A nanobody against an Actinomycetaceae transposase

A glutamate on a helix is the most distinctive residue of this site, offering a binder both a charged tip for hydrogen bonding and a short carbon stem to lean against. It belongs to a transposase from Actinomycetaceae, of which the sequence here may be a single domain. All structures and changes in binding described below are predictions, and none comes from an experiment.

Target: MSEKKPRKSYTPEFRRDAASIVIDQGVRIVSVAHELGVGEALLGRWVKHERERRQAEETGTPTTAFTC

Starting nanobody: QVQLQESGGGLVQPGGSLRLSCAASGSTSSILREGWYRQAPGKQRELVAAIFRIGGTDYADSVKGRFTISRDNAKNTVYLQMNSLKPEDTAVYYCTALVLRGAKSYWGQGTQVTVSS

The predicted pose of the binder on its target:
Amino acid sequence: MSEKKPRKSYTPEFRRDAASIVIDQGVRIVSVAHELGVGEALLGRWVKHERERRQAEETGTPTTAFTC
Amino acid sequence: QVQLQESGGGLVQPGGSLRLSCAASGSTSSILREGWYRQAPGKQRELVAAIFRIGGTDYADSVKGRFTISRDNAKNTVYLQMNSLKPEDTAVYYCTALVLRGAKSYWGQGTQVTVSS
Repeated sequence: MSEKKPRKSYTPEFRRDAASIVIDQGVRIVSVAHELGVGEALLGRWVKHERERRQAEETGTPTTAFTC
Repeated sequence: QVQLQESGGGLVQPGGSLRLSCAASGSTSSILREGWYRQAPGKQRELVAAIFRIGGTDYADSVKGRFTISRDNAKNTVYLQMNSLKPEDTAVYYCTALVLRGAKSYWGQGTQVTVSS
């Protein structure tokens, strides 16, 4: 289901991008949270969720092959 | 989306100073962190210094006290002041900009810094 857009909601794209800054770019959670104006605990949950999502893809042998 | 242009590299004697500049253009309002990486021949690329939009800075231990990163928001330009240069600082220096959307880093073409007698 699409996420509703209240005044303080965060899109899935924003959450994943913020988490990816921590994971892929090695920026500390406290720094990213401060820069984006997001609570550290909330960003921590986004980072955990993204790590778990990536782990599931690795274990399931990600399908990265292209038909071309 | 973001183009980066480095300048200020060159040849300098040990103990000398250089100031690198990195002018950003394009979608610069989305940049969260700017910085400098360097890569010497046969070595891995390493972070030298970074500056966040809100003003925090970070430095590699090997350059602390010698290098200073700063930003001129009016010019969309980041500077790296390099003092007390050593031969081990010889490398290609790359400007980088980190953008939230897509969690992407953009890179300049690099500028050579050579510290030699």

Residues are numbered sequentially along each chain, without an antibody numbering scheme. The glutamate is the target's Glu35, which shares a helical stretch with Ser31, His34 and Leu36. Another helical stretch carries Phe14, Asp17, Ala18, Ser20, Ile21 and Gln25, and Val27 and Arg28 lie in the loop between them. The starting binder brings CDR1 and CDR2 to the Glu35 side and lays CDR3 mainly along the Ile21 side. Every substitution is in the binder, and each variant is compared with its parent, the best design up to that point.

The binder bearing I54S and V99T is predicted to outperform the starting design. In CDR2, Ile54 rests against the target's His34 and Glu35 and hydrogen-bonds to Glu35 through the backbone. Ser54 gives up the packing, keeps the backbone bond and adds a side-chain bond to Glu35, a natural partner for a hydroxyl. Position 99 in CDR3 only grazes the target's Ile21 either way, while the binder's Leu100 and Ala103 gain contact with Ile21 and Asp17, respectively. The new hydrogen bond may contribute, but the two substitutions cannot be credited separately. Both are carried forward.

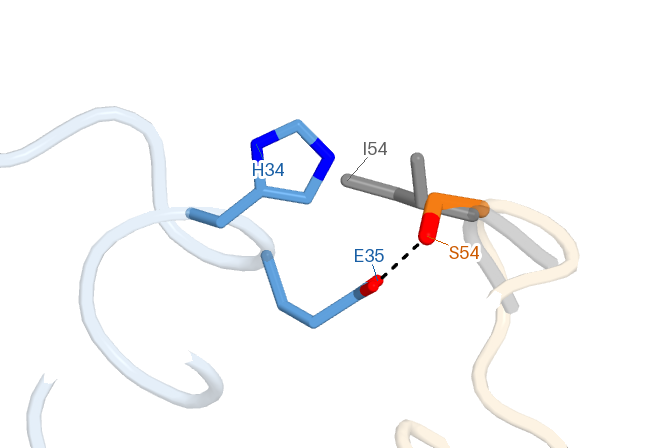
I54S beside the target's His34 and Glu35, with the old side chain in gray, the new one in orange and target residues in blue. These views use one predicted model apiece and draw its polar contacts as dashes; the text counts only contacts that most of the models share.

With S54P and S105T in place, the target is expected to be engaged far worse than by the parent. The parent's Ser54 bonds to Glu35, and its Ser105 in CDR3 bonds to Gln25, but the variant cannot be placed reliably on the target. Proline has neither a hydroxyl nor a backbone NH, which makes it a plausible cause, though Thr105 may share responsibility.

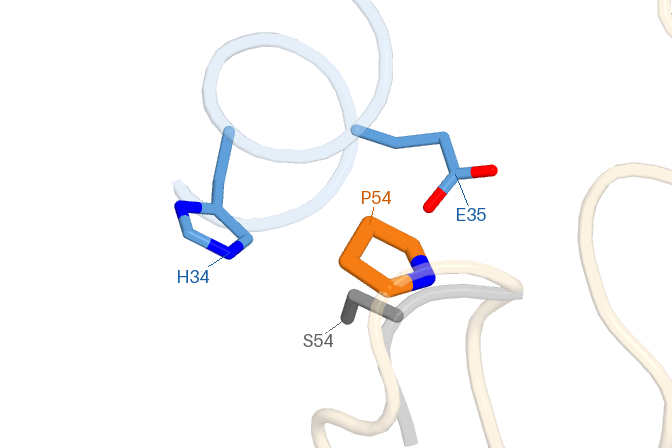
S54P with the target's His34 and Glu35.

For S54H, the prediction is that binding is sharply down. His54 retains the backbone bond to the target's Glu35 and lies against that residue, but the side-chain bond is gone. Since isoleucine also lacks that bond, the size of the drop may additionally reflect a poor fit of the ring.

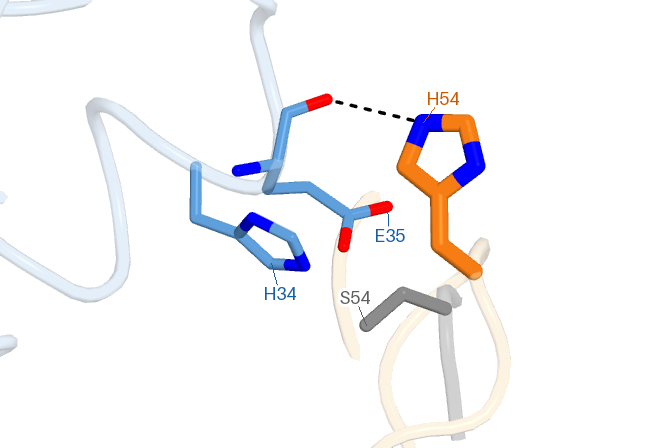
S54H with the target's His34 and Glu35.

The R33Y variant probably binds much less strongly, according to the model. Arg33 in CDR1 has only glancing contact with the target's Gln25 and Val27, yet with tyrosine there no dependable binding arrangement emerges. Such light contacts do not explain the loss.

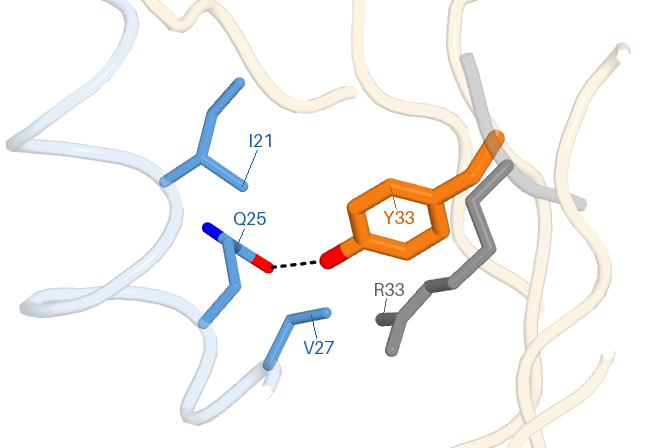
R33Y with the target's Ile21, Gln25 and Val27.

The G56R variant, set against the parent, is computed to be a stronger binder. Gly56 in CDR2 has no lasting contact with the target, whereas the long arginine side chain reaches Ser31 and hydrogen-bonds to it. It also comes near the target's Arg28, so the new bond apparently outweighs any repulsion between the positive charges. This variant becomes the parent.

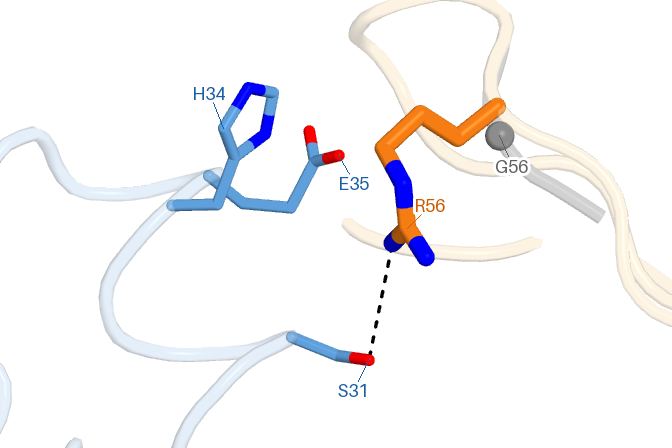
G56R with the target's Ser31, His34 and Glu35.

The variant with D58E and L98E loses much of its predicted affinity. In this parent, Asp58 of CDR2 forms a salt bridge with the target's Arg28, and Leu98 of CDR3 sits against Ile21 and Gln25. The variant's position is too uncertain for contacts to be read. Glu58 keeps the charge but changes its reach, while Glu98 would bring a carboxylate to a partly hydrophobic surface, and either could be costly.

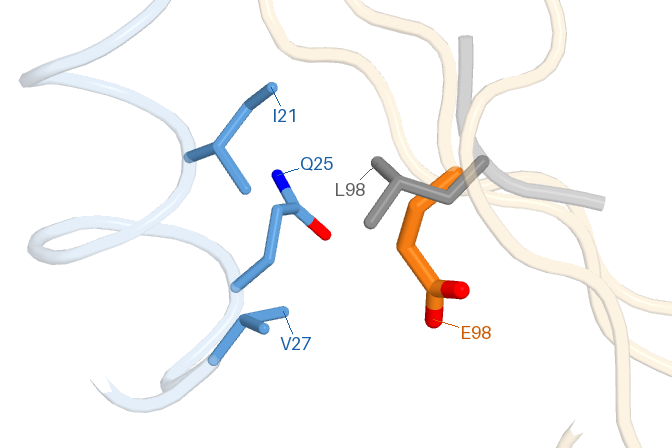
L98E with the target's Ile21, Gln25 and Val27.

The binder bearing S54N is predicted to fall far short of the parent. Where serine bonds to the target's Glu35 through both backbone and side chain, asparagine yields no trustworthy model of the complex. An amide can also donate hydrogen bonds, so size and geometry seem to matter here as well as polarity.

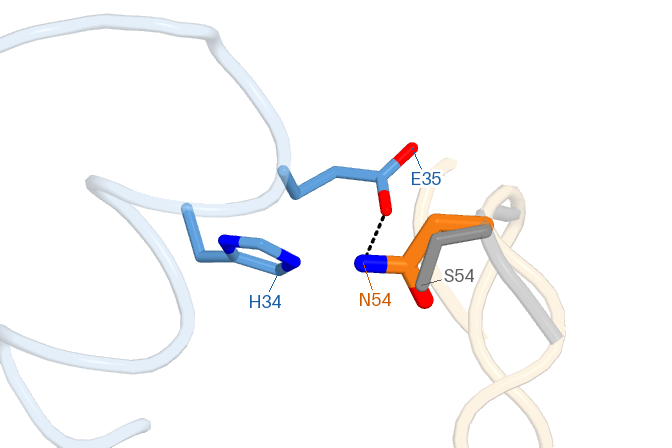
S54N with the target's His34 and Glu35.

With L98Q and G102D in place, modelled engagement of the target is far poorer than the parent's. The binder finds no clear placement. Glutamine makes the side chain facing the target's Ile21 and Gln25 polar, and aspartate replaces a CDR3 glycine that bonds to Asp17 through the backbone. Weaker hydrophobic packing and repulsion between two aspartates are both reasonable suspects.

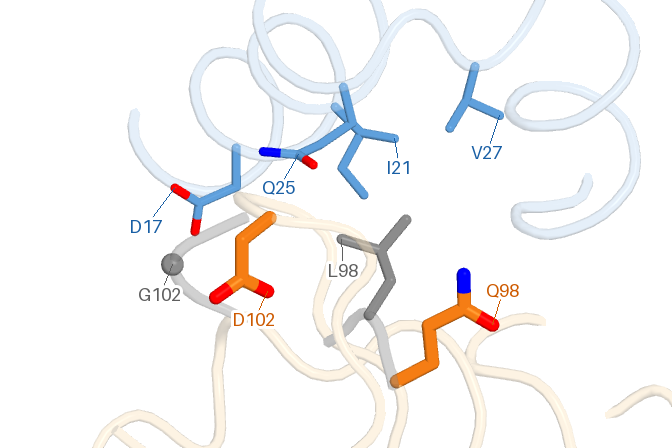
L98Q and G102D with the target's Asp17, Ile21, Gln25 and Val27.

The computed call for D58R is that binding is far down. Reversing the charge removes the salt bridge to the target's Arg28, and Arg58 finds no stable partner. The binder shifts on the target, and its Arg56 loses the bond to Ser31. A likely reading is that Asp58 offsets the positive charge gathered around Arg28 and helps hold CDR2 in position.

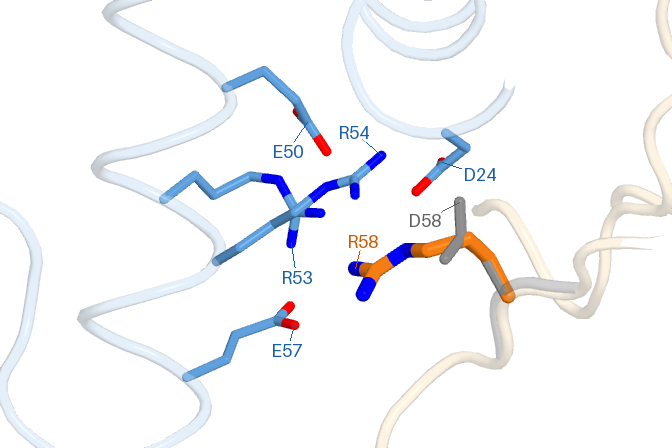
D58R, with the old binder laid onto the new pose, shown with the target's Asp24, Glu50, Arg53, Arg54 and Glu57.

The S54D variant is expected to bind much less strongly. No convincing complex is obtained to compare with serine's bonds to the target's Glu35. Aspartate would replace a hydrogen-bond donor with a negative charge beside another negative charge, which probably adds to the difficulty that the similarly sized asparagine has here.

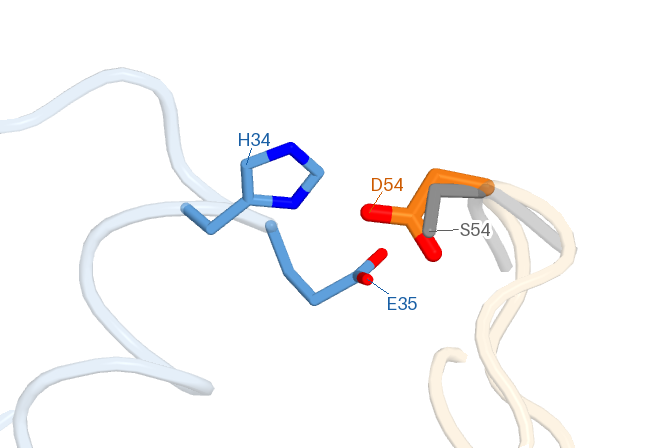
S54D, laid onto the parent's pose, with the target's His34 and Glu35.

The variant with F52R and T99H, set against the parent, is a far weaker binder in the prediction. Phe52 in CDR2 spans the target's Val27, Ser31 and Glu35, while Thr99 only brushes Ile21. The variant's placement is unresolved. Exchanging a flat hydrophobic ring for a flexible cation near the target's Arg28 looks the larger disturbance, but His99 cannot be ruled out.

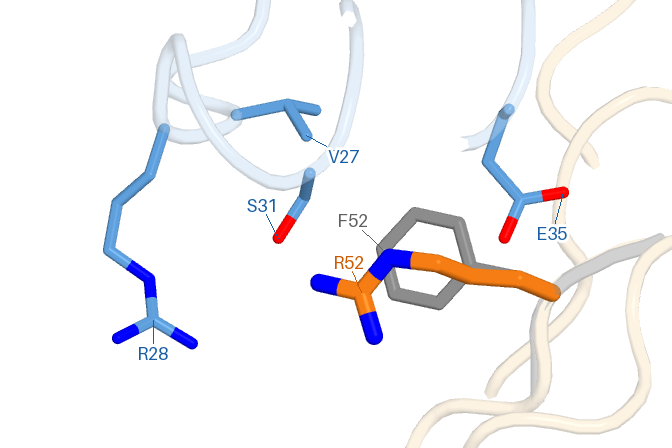
F52R, laid onto the parent's pose, with the target's Val27, Arg28, Ser31 and Glu35.

The variant with L98I and R101K gains predicted affinity. Ile98 covers the target's Ile21 and Gln25 just as leucine does, and Lys101 in CDR3, like the arginine before it, makes only marginal contact with Asp17. Both substitutions preserve the chemistry of their positions, and the unchanged contacts do not reveal the source of the gain. Both pass into the new parent.

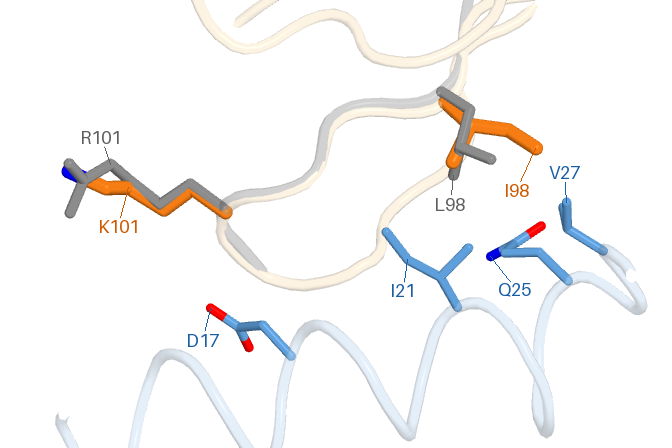
L98I and R101K with the target's Asp17, Ile21, Gln25 and Val27.

The binder bearing R56F and I98V is computed to underperform the parent by a wide margin. Phe56 cannot make arginine's hydrogen bond to the target's Ser31 and holds no other contact. Val98, one carbon smaller than isoleucine, still meets Gln25 but no longer reaches Ile21. CDR2 and CDR3 each lose a contact, and their shares of the loss are unknown.

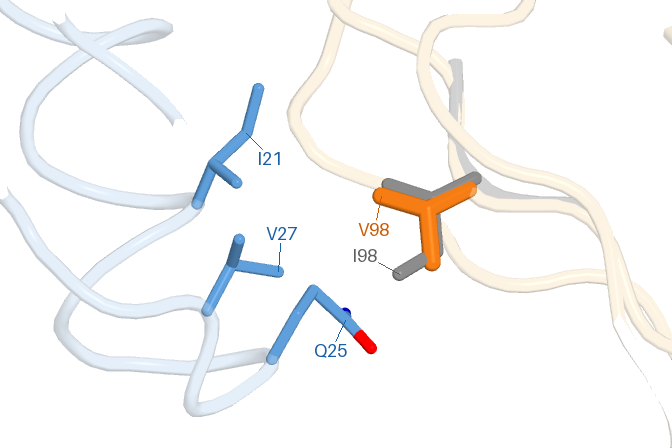
I98V with the target's Ile21, Gln25 and Val27.

With F52G and R56V in place, the target is predicted to be held far less well than by the parent. Removing the ring at position 52 ends its packing against the target's Val27 and Ser31, leaving a faint touch on Glu35. Val56 settles against His34 but has no bond to Ser31. In CDR1, Leu32 trades the target's Ile21 for Leu36, and Arg33 moves against Val27. These new contacts apparently do not make up for what CDR2 loses.

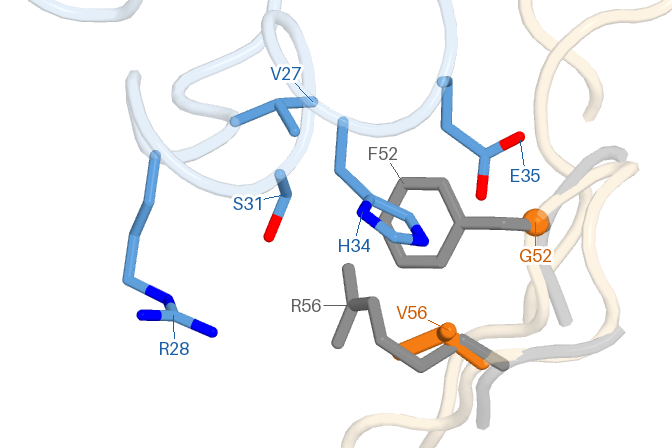
R56V and F52G with the target's Val27, Arg28, Ser31, His34 and Glu35.

For F52L and G102S together, modelled binding is steeply down, and the complex is poorly defined. Leucine stays hydrophobic but lacks the broad face that phenylalanine presents to the target's Val27, Ser31 and Glu35. Serine adds a side chain where the binder's backbone bonds to Asp17, and may crowd or reshape the loop. Either could account for the result.

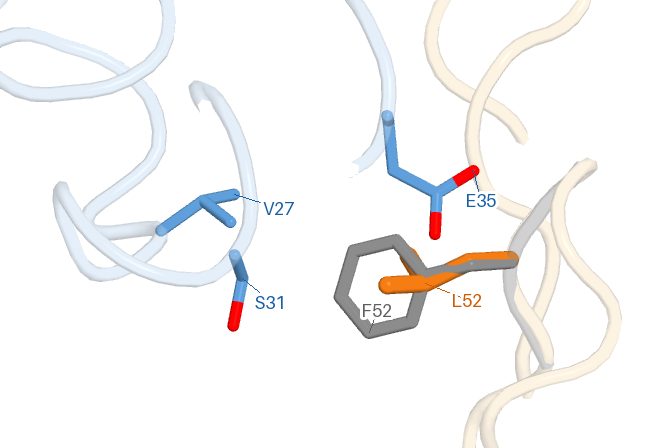
F52L, laid onto the parent's pose, with the target's Val27, Ser31 and Glu35.

The variant with F52D and I98Q is expected to bind far more weakly. Two hydrophobic side chains become polar at once, and the model settles on no reliable arrangement. Asp52 would put a negative charge near the target's Glu35, and Gln98 would probably cover Ile21 less well than isoleucine does.

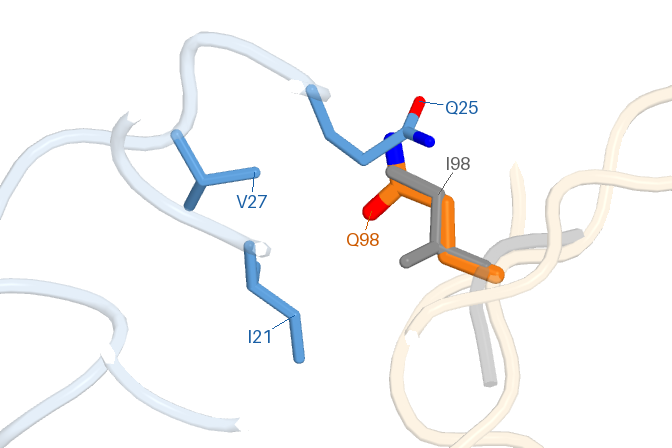
I98Q, laid onto the parent's pose, with the target's Ile21, Gln25 and Val27.

The variant with R53S and L100Y, set against the parent, is a weaker binder by computation. In CDR2, Ser53 gains backbone and side-chain bonds to the target's Glu35, which Arg53 hardly contacts. In CDR3, however, Leu100 nestles among the target's Phe14, Asp17, Ile21 and Leu36, and Tyr100 keeps only Leu36. The binder's Leu32 and Ile98 both lose Ile21, with Leu32 gaining Leu36. Tyrosine may be too bulky for this hydrophobic cluster, and the lost packing seems to outweigh the added bonds.

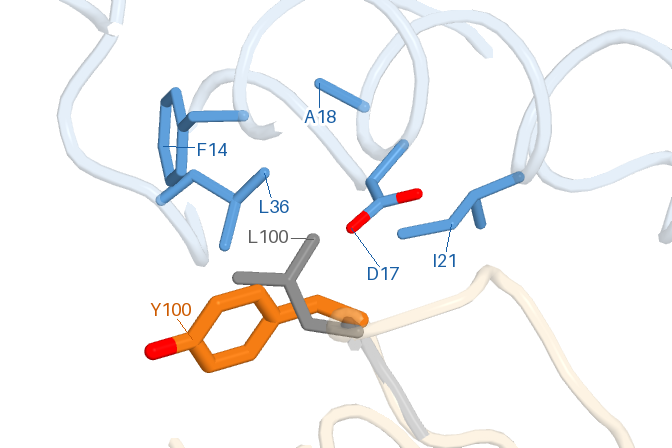
L100Y with the target's Phe14, Asp17, Ala18, Ile21 and Leu36.

The variant with F52K and S105T suffers a large loss of predicted affinity and has no well-defined position on the target. Lysine replaces the ring lying over the target's Val27, Ser31 and Glu35 with a narrow, charged chain. Ser105 only skims Gln25 in this parent, which points toward position 52, although S105T also appears in an earlier, much weaker variant and is never tested alone.

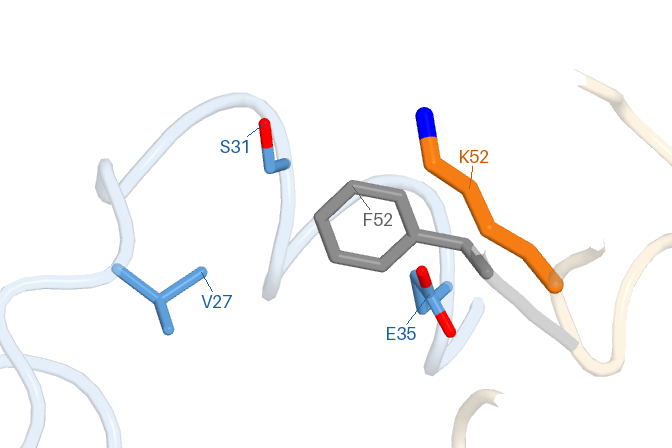
F52K with the target's Val27, Ser31 and Glu35.

The best design overall carries I54S, G56R, L98I, V99T and R101K. It is predicted to bind far better than the starting nanobody, and its interface is modelled with confidence.

Final nanobody: QVQLQESGGGLVQPGGSLRLSCAASGSTSSILREGWYRQAPGKQRELVAAIFRSGRTDYADSVKGRFTISRDNAKNTVYLQMNSLKPEDTAVYYCTAITLKGAKSYWGQGTQVTVSS

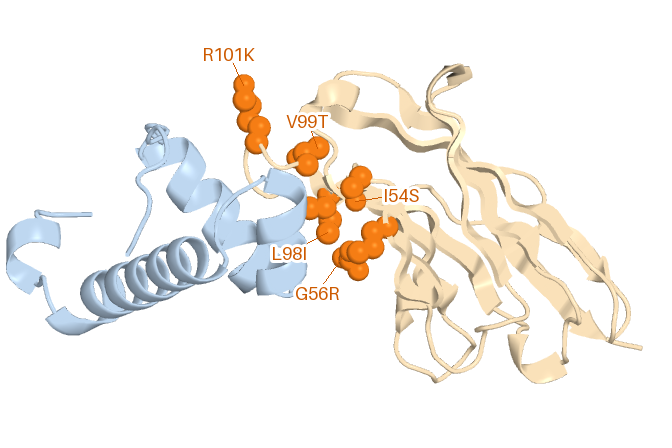
The whole final complex, with the target in pale blue, the binder in pale orange and side chains that differ from the start as orange spheres.

On the Glu35 side of the target, the predictions favor a small hydroxyl at binder position 54, where serine does far better than histidine, asparagine or aspartate. They favor arginine at 56 to reach the target's Ser31, and aspartate at 58, which can pair with Arg28 although that bridge is not among the final design's main contacts. Phenylalanine at 52 appears valuable for covering Val27, Ser31 and Glu35, though every replacement comes with a second substitution.

Around the target's Ile21, the predictions favor aliphatic side chains of moderate size: the binder's Leu32, isoleucine or leucine at 98, and Leu100, which also reaches Phe14 and Leu36. The binder's small Gly102 and Ala103 accompany backbone bonds to Asp17 and Gln25. The substitutions to avoid on present evidence are tyrosine at 33, a positive charge at 58 and anything larger than serine at 54. Paired substitutions also argue, less directly, against losing the ring at 52, a polar or shorter side chain at 98, tyrosine at 100 and any side chain at 102.